Designing a nanobody against a helix-turn-helix protein

The surface covered by this nanobody is mostly helical, drawn from stretches near the two ends of the target chain, and it mixes hydrophobic and charged side chains. The target is a helix-turn-helix domain-containing protein from the Terrabacteria group, possibly just one domain of it. Every structure and binding verdict here is predicted from a modelled interface, and none is measured.

Target sequence: MSTTMNPEKRRAELAHFLRNRRSRLAPTQVGLPEAGRRRTPGLRREEVATLANVSVTWYTWLEQGRDIKVSVPVLEGIGRCIIVP

Starting nanobody: QVQLVESGGGSVQAGGSLRLSCAASGSISSITTMGWFRQAPGKEREGVAALLTRIGFPYYADSVKGRFTVSLDNAKNTVYLQMNSLKPEDTALYYCAASSDLLYWGLDEEEYDYWGQGTQVTVSA

Co-folded model of the target and the binder:
């Protein structure tokens, strides 16, 4: 029987990773102004999407584990947002 | 075009730790994923961990999850595999591999284009 890796699991793990990393970043760590109290800790989906130059809808699909295509420039944009020294 | 060189292997008692290194050189700008595989004597090579390097996303085989950590040093173009709580069944020749296939971060060896020569890890009871 097949031992092929489960693509849904791989996508779900990436989605979880992205949500966790986004939720632990302060806006000032990615060049956004500190905006006092926020209702949600970390970066919002629209903030990541803007910084990575993609639509909020597309980024939301990525965080939902949907099977979408991602280009290298988009990956680099996301990486600049979520990989902070 | 891409060369991968593993190091850091050795012998350790069960419960111990080792850190493997994989230095990448050559035409590395196209590489999107780095992975670790292992082959025990008499067994087929199996995937251990992968790292989608541009976003720092790691993916692990269930058998090593929680014990092994993959990471990247961009300045040195080097991927590490930190192996903790080692068991005798982790004994194997460990290979570094790289892929230029966008969005792949799985453990299927046929998806990887470049391979190192391997470094031996031996875990005694």
């Amino acid at each position: 029987m097949s031992t092929t890796m489960n693509p849904e699991k791989r996508r779900a793990e990436l989605a979880h990773f992205l949500r966790n990393r986004r939720s632990r970043l302060a806006p000032t760590q990615v060049g956004l102004p500190e905006a006092g109290r926020r209702r949600t800790p970390g970066l919002r989906r629209e903030e990541v999407a803007t910084l990575a130059n993609v639509s909020v809808t597309w980024y939301t699909w990525l965080e939902q584990g949907r099977d979408i295509k991602v280009s290298v420039p988009v990956l680099e944009g996301i990486g600049r947002c979520i990989i902070v020294p | 075009q891409v060369q991968l060189v593993e190091s850091g292997g050795g012998s350790v008692q069960a419960g111990g730790s080792l850190r493997l290194s994989c230095a990448a050189s050559g035409s590395i700008s196209s590489i999107t994923t780095m992975g670790w595989f292992r082959q025990a004597p008499g067994k087929e090579r199996e995937g251990v961990a992968a790292l989608l390097t541009r976003i720092g996303f790691p993916y692990y085989a269930d058998s090593v999850k929680g014990r092994f950590t993959v990471s990247l040093d961009n300045a040195k173009n080097t991927v590490y595999l930190q192996m903790n709580s080692l068991k005798p069944e982790d004994t194997a020749l460990y290979y570094c591999a790289a892929s230029s296939d966008l969005l792949y971060w799985g453990l299927d060896e046929e998806e990887y284009d470049y391979w190192g020569q391997g470094t031996q890890v031996t875990v005694s009871a």

Numbering runs sequentially along each chain and follows no antibody scheme. All changes are in the nanobody. Each mutant is built from and compared with the current lead, the best design so far, which at first is the starting nanobody.

What happens with L52V, I55M and Y104L together? In the CDR2 loop, L52 rests on target L75, and I55 on target L75 and I78, while Y104 in CDR3 grazes target R10. The mutant is a poorer predicted binder and is set aside. It cannot be placed reliably on the target, so its contacts are unknown. All the new side chains are hydrophobic, which suggests that shape matters as well as greasiness.

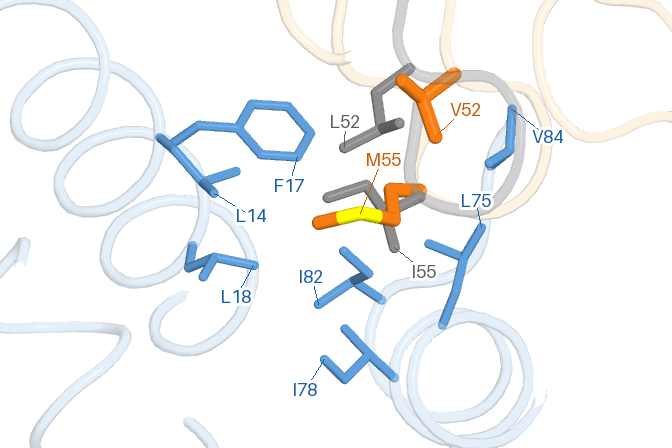
I55M and L52V near target L14, F17, L75 and I78, with old side chains in gray, new ones in orange and target residues in blue. In every panel, a dashed line is a polar contact in that particular model; the description keeps to bonds found in a majority of the models.

What does Y104G do alone? It removes the ring that brushes target R10. Predicted binding is about the same, and the current lead stays. G104 makes no lasting contact, binder L103 leaves target K69 and V70, and binder W105 loses its hydrogen bond to the backbone of target R10. Neither the tyrosine nor these contacts appear essential.

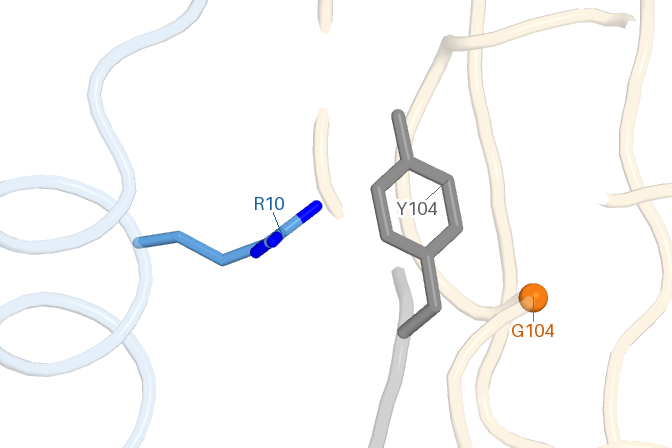
Y104G beside target R10.

How does G56L fare? This CDR2 glycine only skims target F17 and I83. The modelled interface improves, and the mutant becomes the current lead. L56 settles against target I83, although binder L103 loses touch with target K69. Leucine probably covers hydrophobic surface that glycine, having no side chain, leaves exposed.

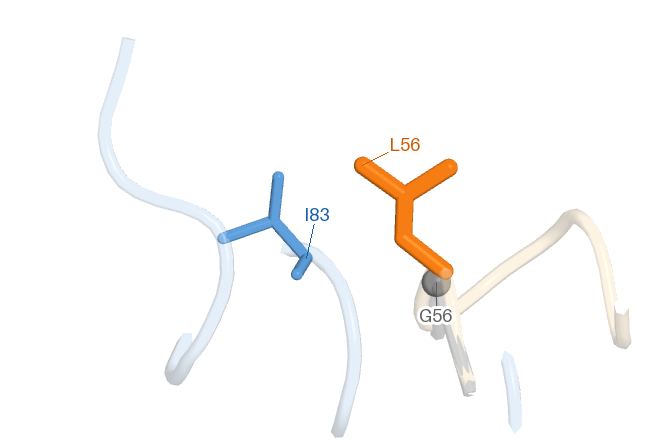
G56L beside target I83.

What follows from I55H, W105D and G106T? I55 now lies among target F17, L75, I78 and I82. W105 touches target R10 and L14 and hydrogen-bonds to the R10 backbone, while G106 just reaches R10. The result is a large predicted loss, and the changes are dropped. No dependable binding arrangement emerges. A polar histidine in a hydrophobic patch is a plausible cause, but its effect cannot be separated from those of the CDR3 changes.

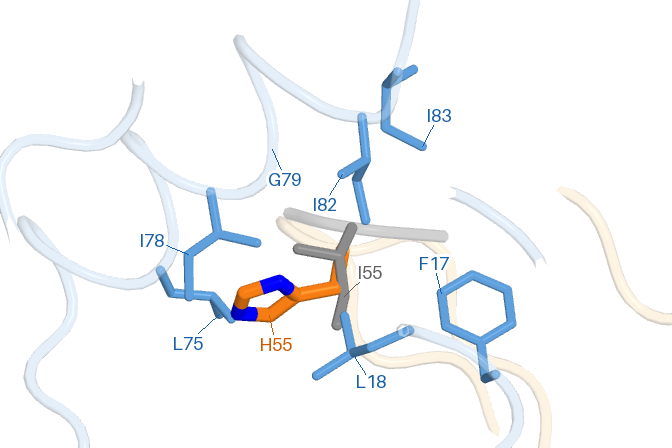
I55H laid onto the earlier design's pose, among target F17, L75, I78 and I82.

How does the calculation treat F57Y with D108T? F57 lies against target E13, L14 and F17, and D108 in CDR3 touches target T4. The pair is strongly disfavored, so the current lead stands. The mutant's position on the target is uncertain. Tyrosine's added hydroxyl may be costly to bury beside L14 and F17, though D108T could also be responsible.

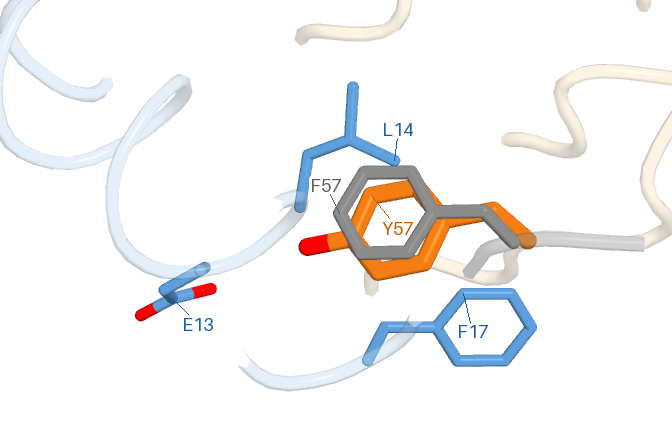
F57Y beside target E13, L14 and F17.

What about L52F with L103H? Both leucines touch target L75, and L103, in CDR3, also meets target V70. The modelled interface deteriorates sharply, and neither change is kept. There is no trustworthy pose to inspect. Crowding by the larger phenylalanine and the polarity of histidine near hydrophobic residues are both possible reasons.

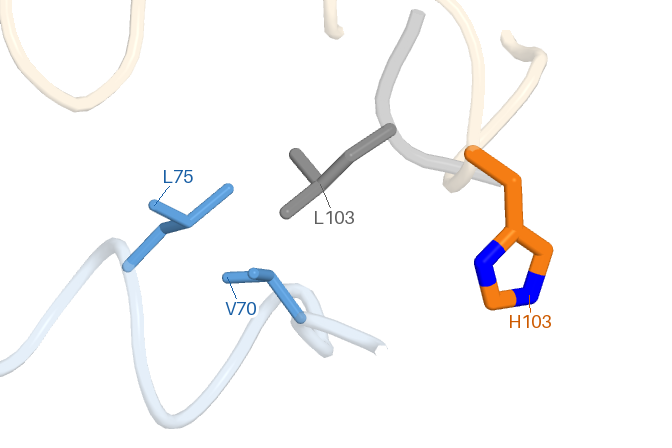
L103H near target V70 and L75.

Where do T32I and Y104D take the design? T32 in CDR1 has only a glancing contact with target V72, as Y104 does with target R10. This mutant is a better predicted binder and becomes the current lead. I32 rests on V72, and the backbone of D104 hydrogen-bonds to R10. Binder I55 loses contact with target F17, and binder W105 gives up its hydrogen bond. Isoleucine suits a valine neighbor and an acid suits an arginine, so either change, or both, may explain the gain.

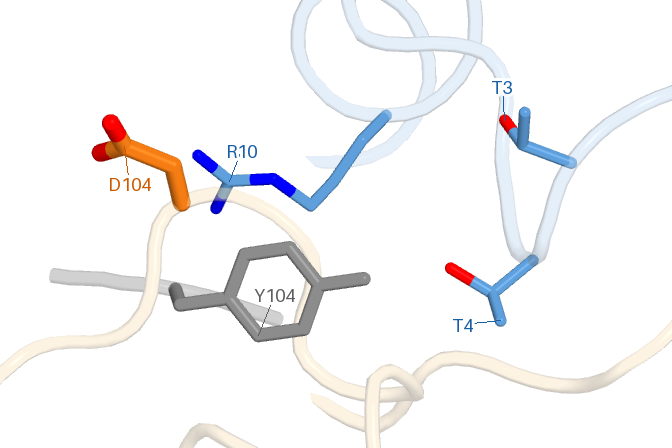
Y104D near target T3, T4 and R10.

Does R54K make a difference? R54 in CDR2 lies along target L75 and E76 and forms a salt bridge with E76. The prediction is essentially unchanged, and the current lead keeps its arginine. Lysine reproduces these contacts, salt bridge included, which suggests that either long, positive side chain serves here.

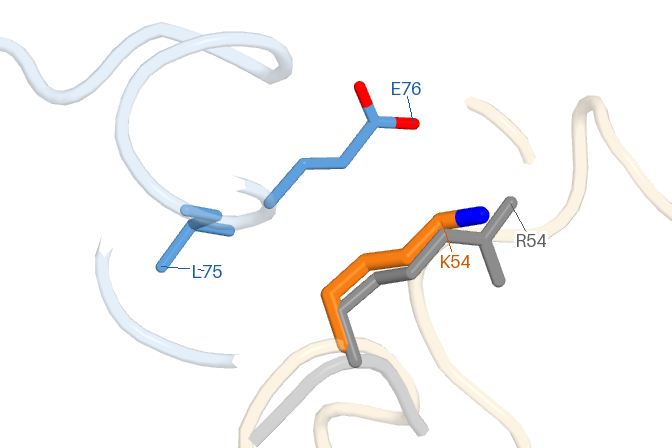
R54K beside target L75 and E76.

What if R54K comes with L52I and W105E? L52 touches target L75, R54 pairs with target E76, and W105 by now only brushes target R10. The combination is predicted to impair binding severely and is discarded. K54 keeps the salt bridge, E105 forms one with R10, and binder I32 reaches L75, but I52 has no stable contact. These contacts do not readily explain so large a loss, and they show that a new salt bridge is no guarantee of a predicted gain.

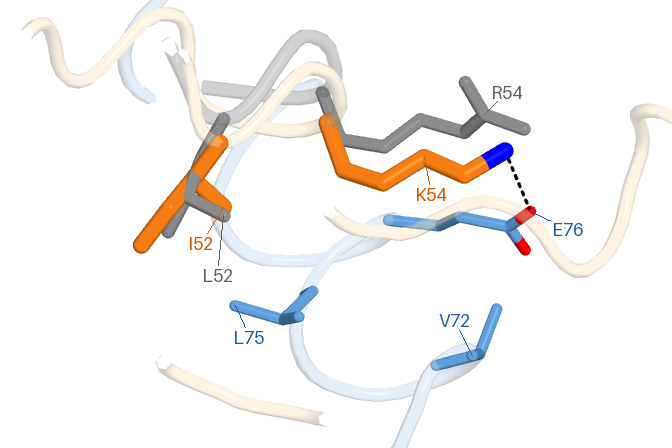
R54K and L52I near target V72, L75 and E76.

How do L52F and Y59I behave together? L52 sits on target L75, while Y59, also in CDR2, spans target M5, R10 and E13. The calculation disfavors the mutant, leaving the current lead in place. F52 finds no steady partner, and I59 retains only M5. The shorter isoleucine probably cannot cover what tyrosine does, and phenylalanine may fit poorly beside L75, but their shares of the loss are unknown.

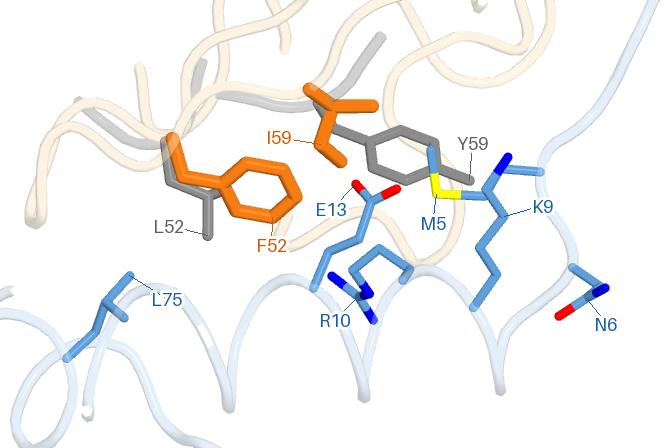
Y59I and L52F with target M5, K9, R10, E13 and L75.

What comes of changing CDR3 with W105Y, G106I and E110K? W105 grazes target R10, G106 grazes target M5, and E110 has no regular contact. There is a predicted gain, and all three changes enter the current lead. Y105 lies on target M5 and P7, I106 leans on R10, and K110 has no steady partner. Elsewhere, binder I55 regains target F17, Y59 reaches target K9, and the L103 backbone hydrogen-bonds to R10. The loop seems to fit the start of the target chain more closely, though no single change can take the credit.

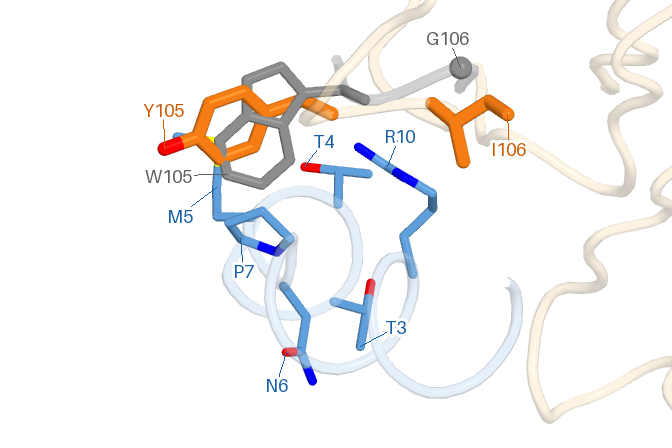
W105Y and G106I near target M5, P7 and R10.

What is the effect of R54K, L103P and L107F? R54 contacts target L75 and E76, L103 bonds through its backbone to target R10, and L107 in CDR3 scarcely meets target T4. Predicted binding holds about level, so the changes are not adopted. K54 and P103 preserve the old contacts, and F107 rests on target M5. The nanobody shifts, picking up contacts with target L14, S71 and L75 while shedding some with K9 and F17. These gains and losses may cancel.

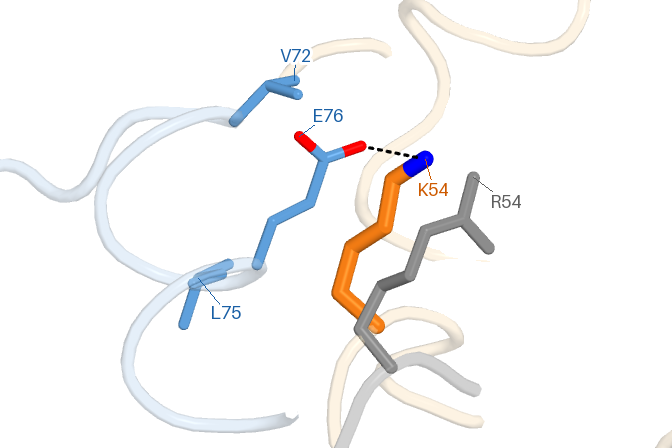
R54K near target V72, L75 and E76.

How does a mutant with I32E, L103F and Y105H compare? I32 covers target V72, L103 has its backbone bond to target R10, and Y105 covers target M5 and P7. It is a far poorer predicted binder and goes no further. The model gives it no reliable placement. Charged or polar groups facing hydrophobic partners at positions 32 and 105 could be the trouble, as could extra bulk at 103.

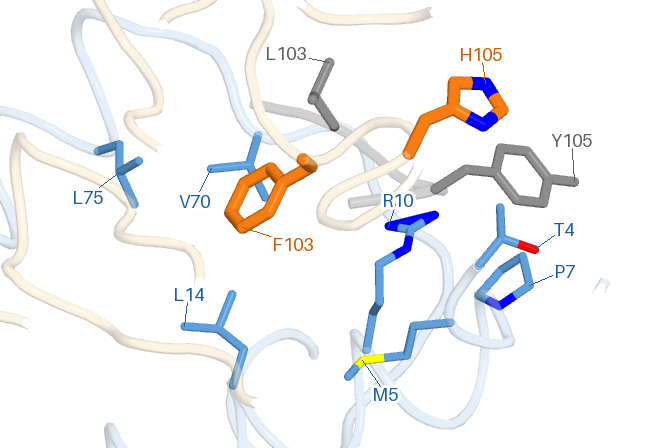
Y105H and L103F with target M5, P7, R10, V70 and L75.

What does L52I do by itself? The leucine touches target L75, and the change moves its branch point closer to the backbone. The calculation finds little difference, and L52 stays. I52 still meets L75, binder D104 gains a salt bridge with target R11, and binder I55 loses target F17. Isoleucine thus seems tolerated in this design, so it may not by itself explain the earlier loss with R54K and W105E.

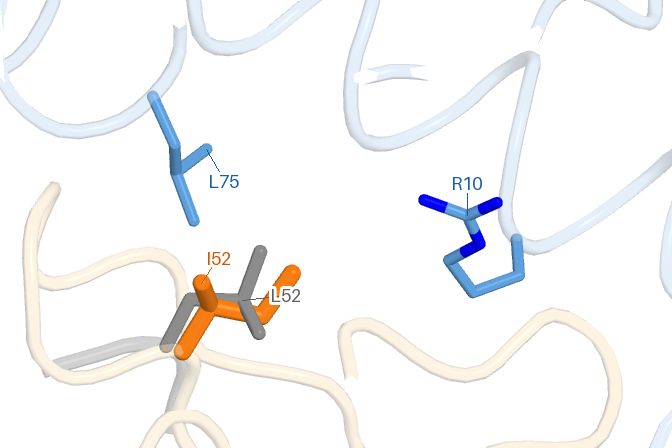
L52I with target R10 and L75.

And F57L alone? The ring of F57 lies across target E13, L14 and F17. The change is predicted to impair binding and is not kept. L57 holds on to L14 and F17 but not E13. Binder I55 loses target I78, P58 loses target F17, and Y59 trades target K9 for M5 and a hydrogen bond to the R10 backbone. The broad, flat ring probably both fills this site and helps seat its CDR2 neighbors.

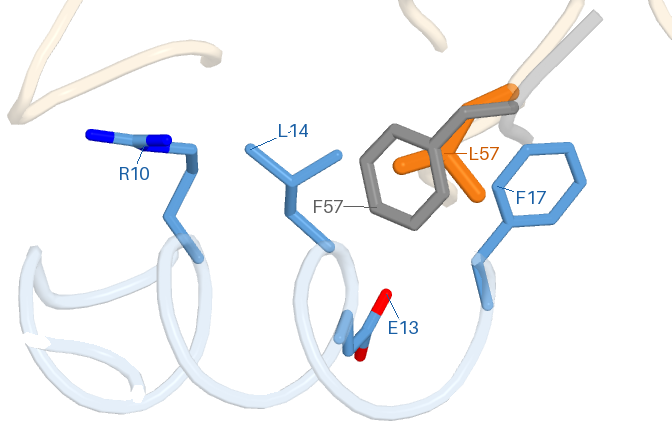
F57L beside target R10, E13, L14 and F17.

What results from I55L, L56I and Y105A? I55 nestles among target F17, L75, I78 and I82, L56 touches target I83, and Y105 lies on target M5 and P7. The predicted loss is large, and the current lead is retained. L55 keeps only L75 and I78, I56 hardly reaches I83, and A105 has no lasting contact. Other binder residues gain contacts with target M5, L14 and L75 and lose them with K9 and F17. Altered branching in CDR2 and the missing ring in CDR3 may each loosen the packing.

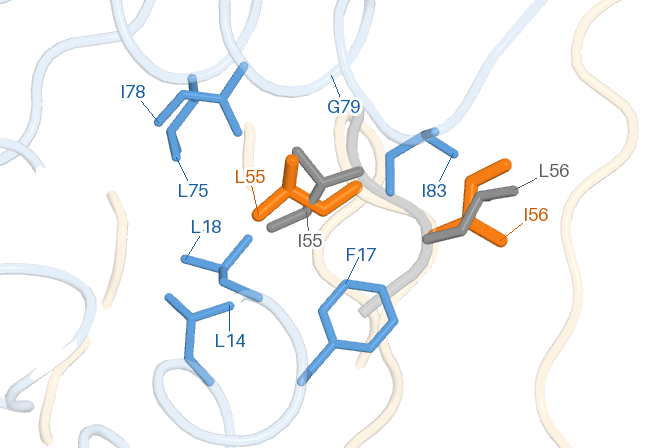
I55L and L56I near target F17, L75, I78 and I83.

How does L103P fare on its own? L103 hydrogen-bonds through its backbone to target R10. The modelled interface deteriorates, so leucine remains. P103 keeps that bond, binder I32 gains target S71 and L75, and L52 gains target L14. However, binder I55 and P58 lose target F17, and L56 loses target I83. Proline's rigid backbone may alter how the nanobody sits. Since the earlier mutant containing L103P comes out level, its other changes may compensate.

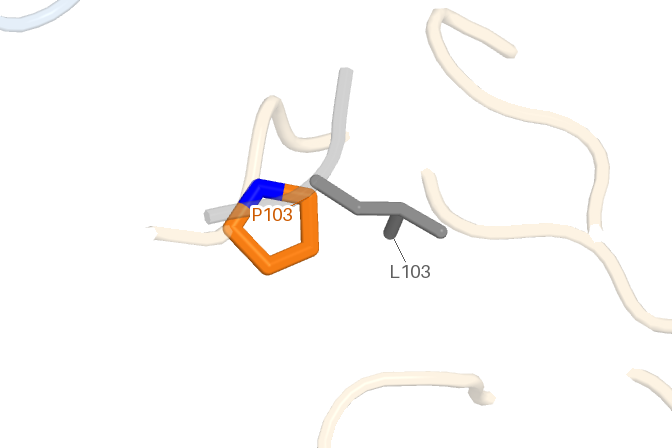
L103P, with no target residue close enough to be drawn.

What do I55P, Y59D and D104Y do together? I55 contacts target F17, L75, I78 and I82, Y59 lies along target K9, R10 and E13, and D104 now forms a salt bridge with R10. The calculation heavily disfavors this mutant, and it is not carried forward. No credible pose is found. Proline could distort CDR2, aspartate could be repelled by target E13, and tyrosine cannot supply the salt bridge, so several causes are possible.

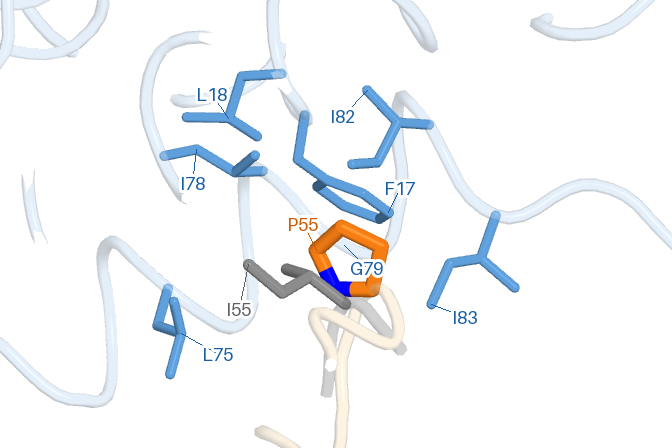
I55P laid onto the earlier design's pose, among target F17, L75, I78 and I82.

The best design overall carries T32I, G56L, Y104D, W105Y, G106I and E110K. It is a far better predicted binder than the starting nanobody, and its interface is modelled with confidence.

Final sequence: QVQLVESGGGSVQAGGSLRLSCAASGSISSIITMGWFRQAPGKEREGVAALLTRILFPYYADSVKGRFTVSLDNAKNTVYLQMNSLKPEDTALYYCAASSDLLDYILDEKEYDYWGQGTQVTVSA

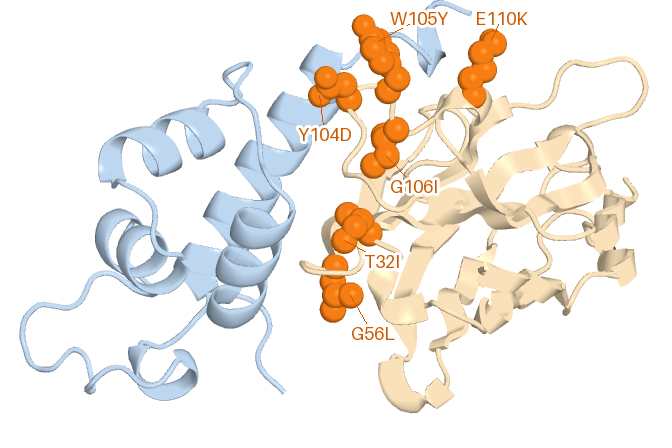
The whole final complex, with the target in pale blue, the binder in pale orange and the side chains that differ from the start as orange spheres.

Against this target, the predictions favor a closely fitted hydrophobic CDR2. Binder I55 sits among target F17, L75, I78 and I82, F57 covers target E13, L14 and F17, P58 adjoins target F17, and Y59 spans target K9, R10 and E13. Leucine at 56, reaching target I83, is the only change shown to give a predicted gain by itself. Aliphatic side chains extend the patch, with I32 on target V72, and with L102 and either leucine or isoleucine at 52 on target L75.

Around that patch, the favored design matches charges. Arginine or lysine at 54 pairs with target E76, D104 with target R10, and framework D62 and K65 with target K9 and E13, respectively. In CDR3, the L103 backbone and the I106 side chain meet target R10 and aromatic Y105 covers target M5 and P7, although the evidence for positions 104 to 106 comes from grouped changes.

The predictions argue against shrinking F57 to leucine or introducing proline at 103 alone. Less certainly, because the changes come in groups, they discourage polar residues at 32 and 55, phenylalanine at 52, tyrosine at 57, and removing the ring at 59 or 105. Even a conservative swap deserves a look across the whole modelled interface, since contacts can shift well away from the changed residue.